The target, a winged helix-turn-helix domain-containing protein from an uncultured Acetatifactor species: MSCWCVLKRNECSQNVYRMDNVAIHEKEHMVLLDGNPVELKPMEYSLLLMLVRHPNMVFSREQLLQEVWGDRYFGETRTVDNHIAILRKKLNWSEKIVTVHRVGYKLEVR

The starting design, a 69-residue minibinder: EDYEILFAEREEESGDLFFVFEDKNGNFYHAGKGRVYVADDDYGRYVEVPYSAKTIKELIKLAEEFLAQ

Predicted structure:
Amino acid sequence: MSCWCVLKRNECSQNVYRMDNVAIHEKEHMVLLDGNPVELKPMEYSLLLMLVRHPNMVFSREQLLQEVWGDRYFGETRTVDNHIAILRKKLNWSEKIVTVHRVGYKLEVR
Amino acid sequence: EDYEILFAEREEESGDLFFVFEDKNGNFYHAGKGRVYVADDDYGRYVEVPYSAKTIKELIKLAEEFLAQ
């Protein structure tokens, strides 16, 4: 869901997502945890964006692979598990990114 | 040697163990079938990191302990 600030400054391409203690400034590829910058690699960042854009939606590993890595990735689906583990650690989100057994992952928002 | 297991899963049918770990320097890796790779392979490449057989056995034991909890 776009924030109103994107619509007011001719910065319609710039989105800011806020989820608990994390703020994501999409155009700058900048993620803040409790106001402090967190370094995310490109696919870590892209995966984070997919999840925050679709809170509470369950994505299969195959869906995440297709949507985040795209058609040209032919490696193991386990790369999704790798990136989820890293995001959980870097954002202290072990309880927010939920594994749905035999289905996939979701970002849980209350 | 301080390794932290962040994720582990045993494939039901094959029995293969897959896991993600962090070393003491904050580097992330994933492991499967006795091989270790950089965990953030953003470009679909598997960049293998050479670990000794002794260290791999140690990591597997830690990952199995993680799964048992």

The site centred on a helical stretch of the target from Arg78 to Lys90, where hydrophobic Ala85 and Ile86 lay among charged and polar residues, including Asp81, Asn82 and Lys89. The binder laid its strands against this helix and reached a loop toward the target's Lys41 and Met43.

All structures and outcomes here were computed, and none was checked by experiment. Each trial made replacements in the best binder so far, called the reference.

## Trial 1: Glu12 and Val20

Changing Glu12 to Ala and Val20 to Met made the binder underperform the starting design badly in silico. Glu12, in a loop, had formed a salt bridge with the target's Arg102, while Val20, on strand 2, had rested against Asn82 and Ala85. No reliable pose emerged, and either the lost charge or the added bulk could have been responsible.

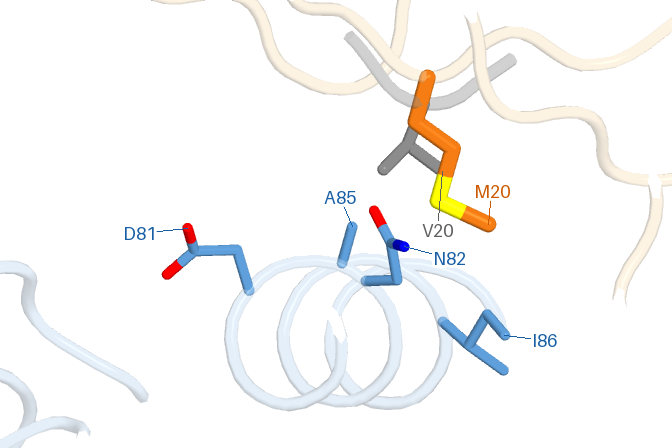
Val20 to Met, with the old side chain gray, the new one orange, and the target's Asp81, Asn82, Ala85 and Ile86 blue. Dashes in these pictures mark polar contacts in a single prediction; the discussion ignores those that don't recur across predictions.

## Trial 2: Phe7

Phe7 to Leu, on strand 1, underperformed in silico. The ring had lain against the target's Asp81, and with leucine the binder could not be placed confidently. Perhaps the smaller side chain offered too little surface in this setting.

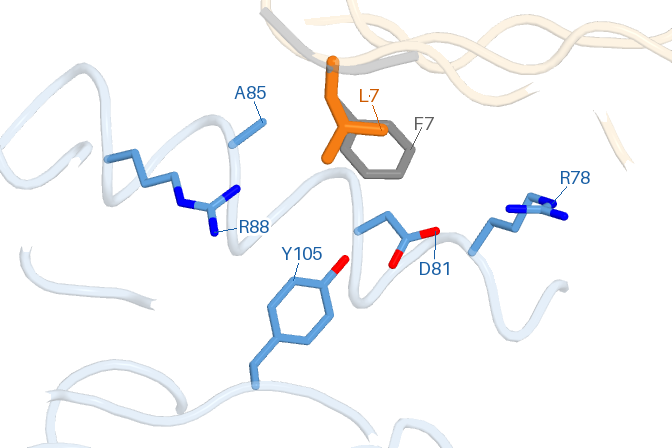
Phe7 to Leu, near the target's Asp81, Ala85 and Tyr105.

## Trial 3: Phe7 and Glu9

Phe7 to Leu together with Glu9 to Arg outperformed in silico and became the reference. Glu9, on strand 1, had paired with the target's Arg61 and Arg78 but sat close to negatively charged Asp81. Arg9 formed a salt bridge with that aspartate, and in a shifted pose Leu7 touched both Asp81 and Ala85.

Since Leu7 alone had underperformed, the arginine made the difference. Turning repulsion into attraction apparently outweighed the lost salt bridges, which included those to the target's Arg102 and Lys41.

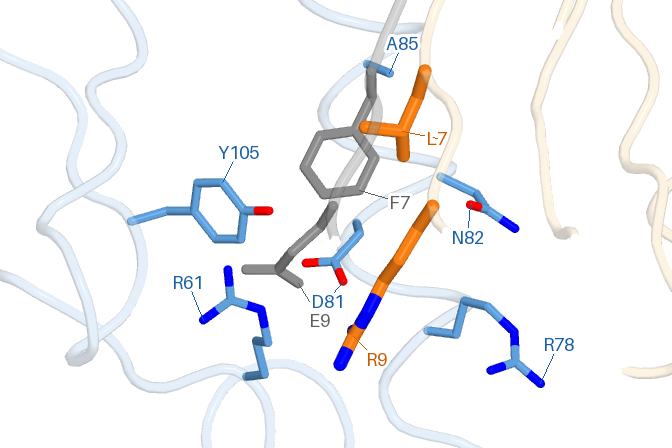
Phe7 to Leu and Glu9 to Arg, with the target's Arg61, Arg78, Asp81 and Ala85.

## Trial 4: Val38

Val38 to Leu, on strand 4, underperformed the new reference in silico. Valine had only grazed the target's Lys41, and leucine found no lasting partner. The pose moved and the binder's His30 lost its hydrogen bond to the target's Asn82, suggesting an indirect cost.

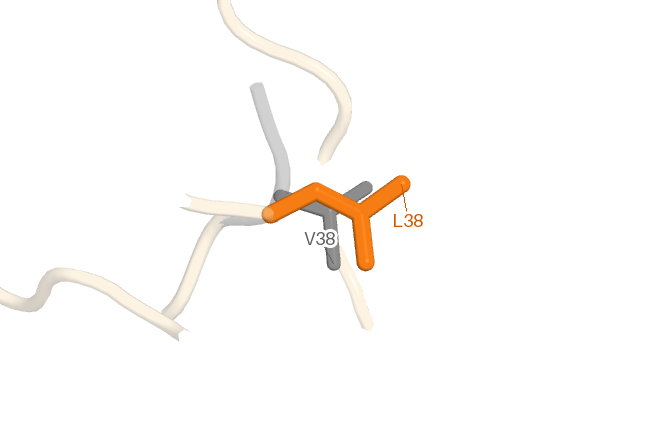
Val38 to Leu, with the old binder overlaid on the new pose and no target residue near enough to draw.

## Trial 5: His30 and Tyr46

With His30 to Phe and Tyr46 to Pro, the design underperformed by a wide margin in silico. His30, on strand 3, had hydrogen-bonded to the target's Asn82, and the loop residue Tyr46 to Thr79. Neither new side chain could make such a bond, which may explain why no dependable pose was found.

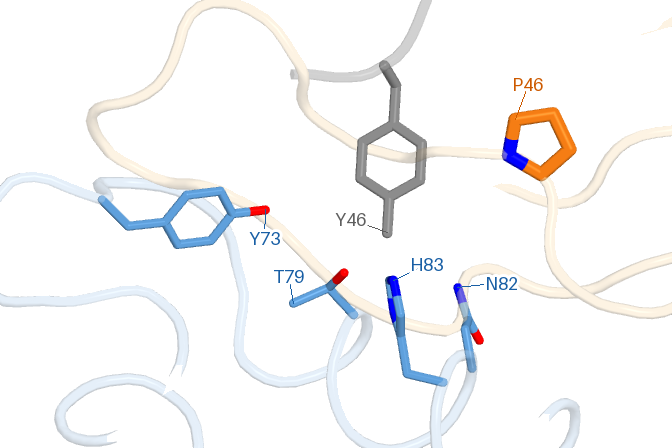
Tyr46 to Pro, overlaid on the earlier pose beside the target's Tyr73, Thr79, Asn82 and His83.

## Trial 6: Val38 and Asp41

Val38 to Tyr with Asp41 to Val greatly underperformed in silico. Val38 had sat at the fringe of the interface, while Asp41, in a loop, had leaned on the target's Pro42 and Met43. The variant's placement was uncertain, so its contacts offered no explanation.

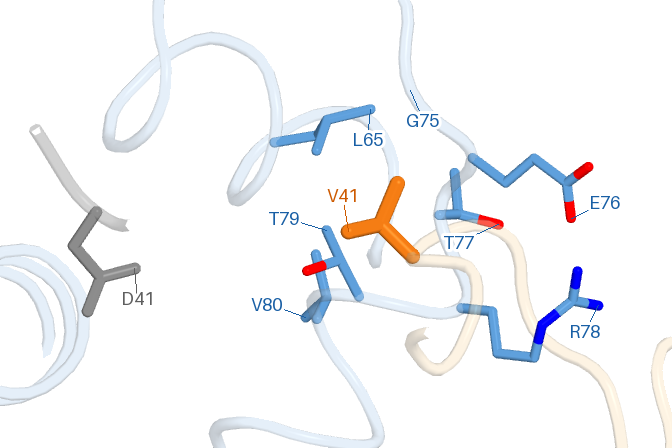
Asp41 to Val, overlaid on the earlier pose, with target residues including Glu76, Arg78 and Thr79.

## Trial 7: Leu7 and Phe28

Leu7 to Asp and Phe28 to Ile together underperformed severely in silico, leaving no trustworthy pose. Leu7 had touched the target's Asp81 and Ala85, and Phe28, on strand 3, had covered Ile86, Lys89 and Lys90. An aspartate might have repelled Asp81, and isoleucine might have covered less than the ring.

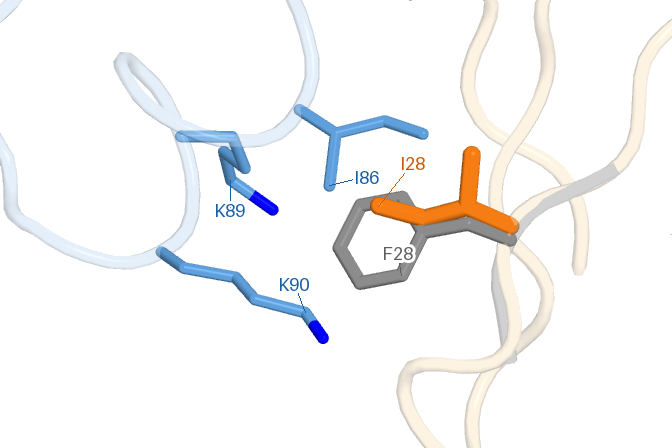
Phe28 to Ile, overlaid on the earlier pose by the target's Ile86, Lys89 and Lys90.

## Trial 8: Glu22 and Asp41

A design carrying Glu22 to Trp and Asp41 to Phe underperformed heavily in silico and could not be positioned reliably. Strand 2 lost the charge that had paired with the target's Lys89, and the loop gained a bulky ring where it had met Pro42 and Met43. Either could have done the damage.

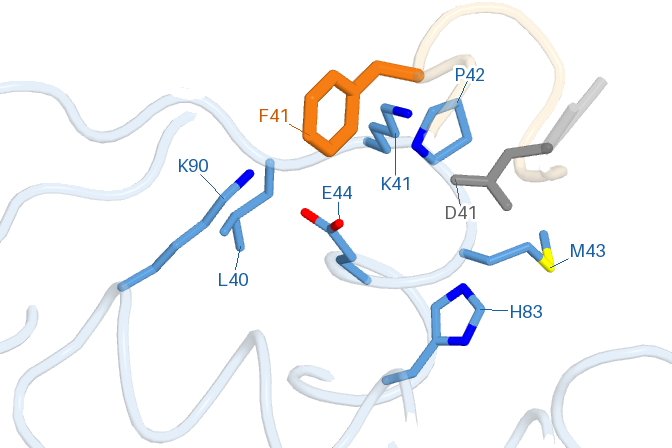
Asp41 to Phe, overlaid on the earlier pose near the target's Lys41, Pro42 and Met43.

## Trial 9: Arg45

The loop replacement Arg45 to Pro underperformed in silico. Neither residue held a steady contact, but neighbouring Tyr46 lost its hydrogen bond and packing with the target's Thr79, and contacts around Met43 were rearranged. Proline restricts the backbone and may have reshaped the loop.

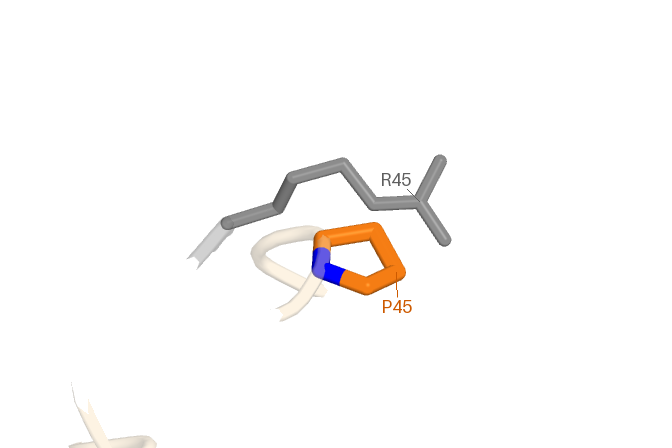
Arg45 to Pro, with the old binder overlaid on the new pose and no target residue within drawing range.

## Trial 10: Asp41 and Gly44

In silico, Asp41 to Tyr plus Gly44 to Phe underperformed by a long way. Asp41 had met the target's Pro42 and Met43, and Gly44 had brushed Tyr73. Large rings may not have suited this loop's shape, though without a credible pose that remained a guess.

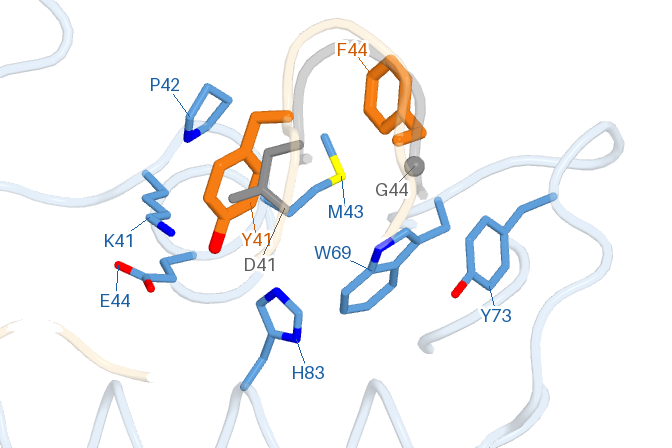
Asp41 to Tyr and Gly44 to Phe, overlaid on the earlier pose with the target's Pro42, Met43, Trp69 and Tyr73.

## Trial 11: Phe28 and Ala39

Phe28 to Trp with Ala39 to Gln sharply underperformed in silico. Phe28 had fitted against the target's Ile86, Lys89 and Lys90, while Ala39, in the loop, had lightly touched Lys41 and His83. Both replacements added bulk, so crowding was a possible reason the pose became uncertain.

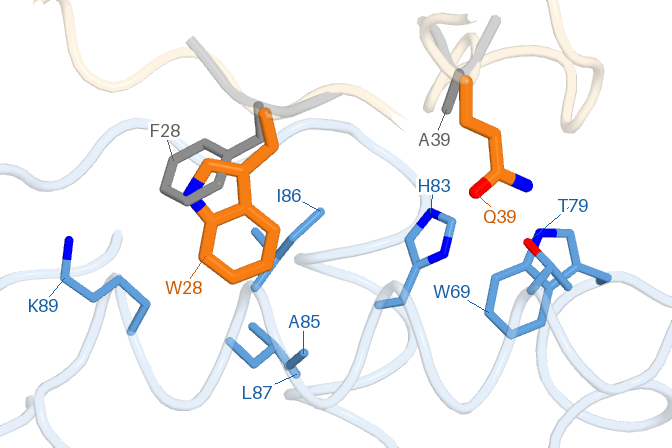
Phe28 to Trp and Ala39 to Gln, overlaid on the earlier pose with the target's His83, Ile86 and Lys89.

## Trial 12: Leu7 and His30

Leu7 to Phe with His30 to Ser roughly matched the reference in silico and was not kept. Phenylalanine met the target's Asp81 and Ala85 as leucine had, while serine lost the hydrogen bond to Asn82 and scarcely reached it. That bond seemed dispensable here, unless the restored ring compensated.

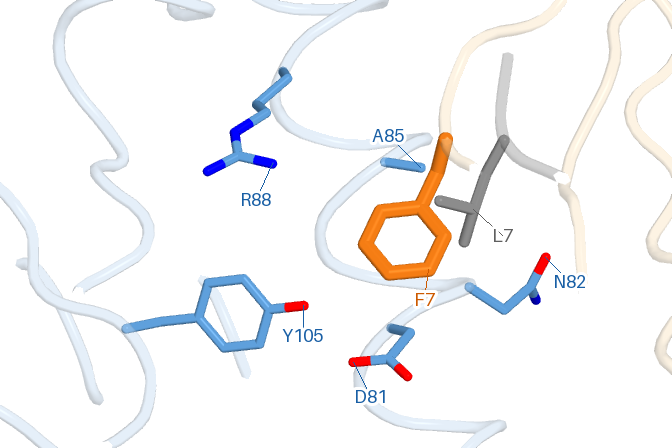
Leu7 to Phe, beside the target's Asp81, Ala85 and Tyr105.

## Trial 13: Val47

Val47 to Pro, in a loop, outperformed in silico and was carried forward. Neither residue had a steady target contact, but the pose shifted. The binder's Leu6 gained a backbone hydrogen bond to the target's Arg88, and Leu7 reached Ile84 and Tyr105, while the binder's Phe18 and Val20 lost some packing. A stiffer loop may have favored this new seating.

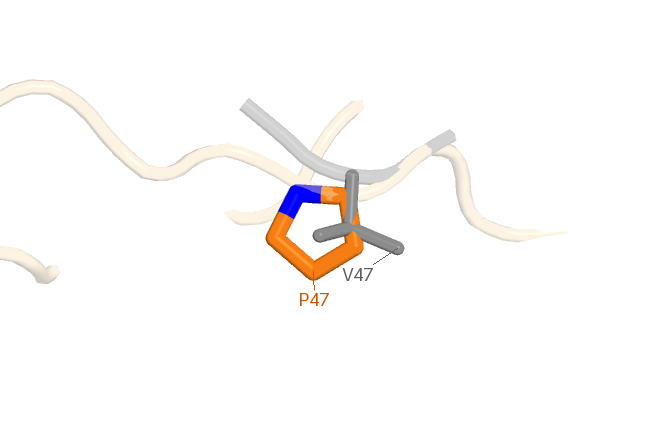
Val47 to Pro, with the old binder overlaid on the new pose and no target residue close enough to show.

## Trial 14: Asp42 and Tyr43

The loop replacements Asp42 to Ser and Tyr43 to Met strongly underperformed in silico. Asp42 had hydrogen-bonded to the target's His83 and the backbone of Met43, and through its own backbone to Trp69. Tyr43 had merely skimmed the target's Tyr73. Neither new residue kept a stable contact, and the lost aspartate network was the likelier cause, though it was not tested alone.

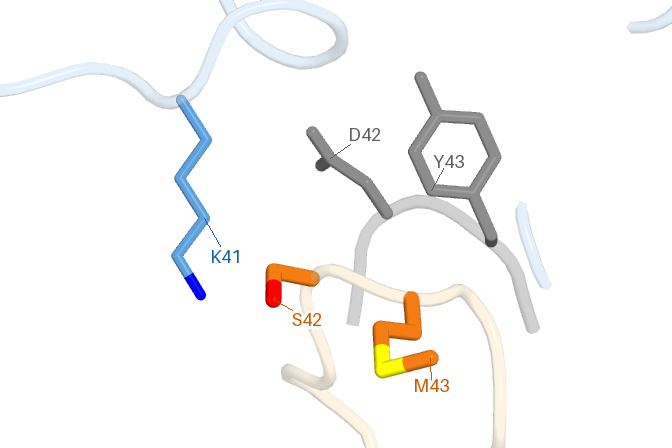
Asp42 to Ser and Tyr43 to Met, with the old binder overlaid on the new pose near the target's Lys41.

## Trial 15: Gly32 and Thr55

Gly32 to Thr with Thr55 to Gln outperformed in silico, and both entered the reference. On strand 3, Thr32 just reached the target's Arg78, where glycine had made no steady contact. Position 55, in helix 1, had no lasting partner before or after. The binder's Phe18 now lay against the target's Arg78 and Asp81, and Val20 against Asn82. This packing may explain the gain, but neither replacement could be credited separately.

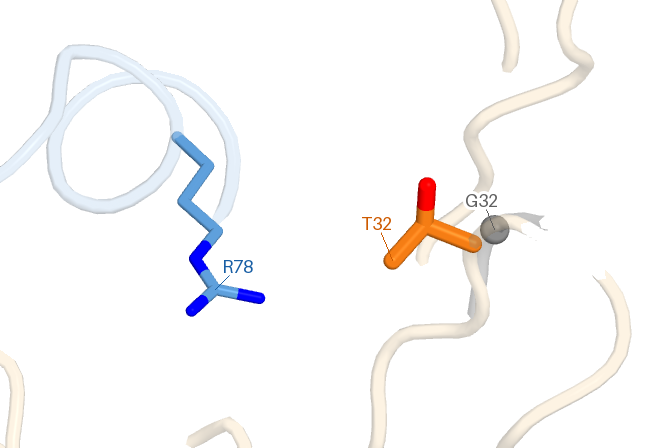
Gly32 to Thr, beside the target's Arg78.

## Trial 16: Glu4 and His30

Glu4 to Ile combined with His30 to Trp underperformed in silico. On strand 1, a salt bridge to the target's Lys89 dwindled to a faint touch. Tryptophan lay against the target's Glu76, Arg78 and Asn82 but lacked histidine's hydrogen bonds to Arg78 and Asn82. The added surface apparently did not repay the lost polar contacts.

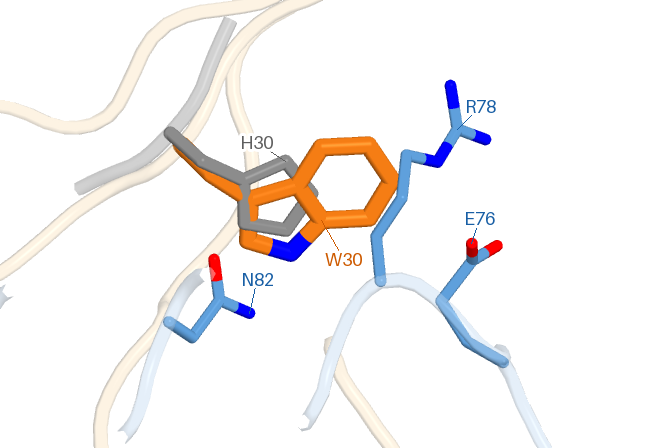
His30 to Trp, with the target's Glu76, Arg78 and Asn82.

## What the predictions favored

The best design came from trial 15 and far outperformed the start in silico, with a confidently predicted interface. It carried Phe7 to Leu, Glu9 to Arg, Gly32 to Thr, Val47 to Pro and Thr55 to Gln.

Its sequence: EDYEILLARREEESGDLFFVFEDKNGNFYHATKGRVYVADDDYGRYPEVPYSAKQIKELIKLAEEFLAQ

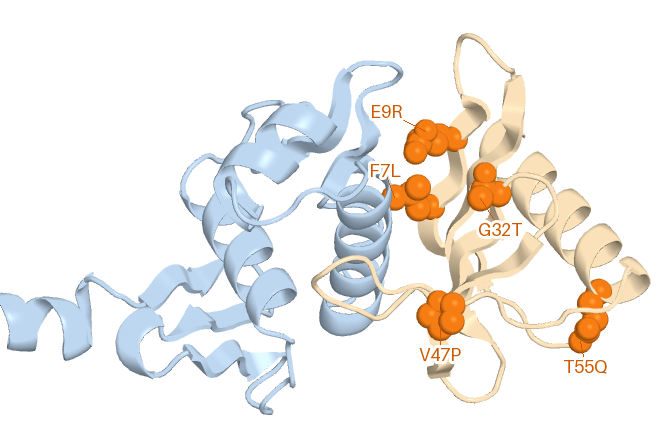
The final complex, with the target pale blue, the binder pale orange and side chains that differ from the start as orange spheres.

Along the strands, the predictions favored arginine at binder position 9, facing the target's Asp81, and a hydrophobic residue at 7 beside Ala85. The binder's Phe18, Val20 and Phe28 supplied packing along the target helix, acidic Glu4 and Glu22 paired with its Lys89, and His30 offered hydrogen bonds to its Arg78 and Asn82.

In the loops, the favored binder had Glu12 for the target's Arg102, Asp42 for Met43 and His83, and Tyr46 for Thr79 and Asn82, with proline at 47 but not at 45. The predictions argued against acidic side chains near the target's Asp81, against giving up the salt bridges to Lys89, and against extra bulk at binder position 38 or in the loop after it, although much of that evidence came from paired replacements.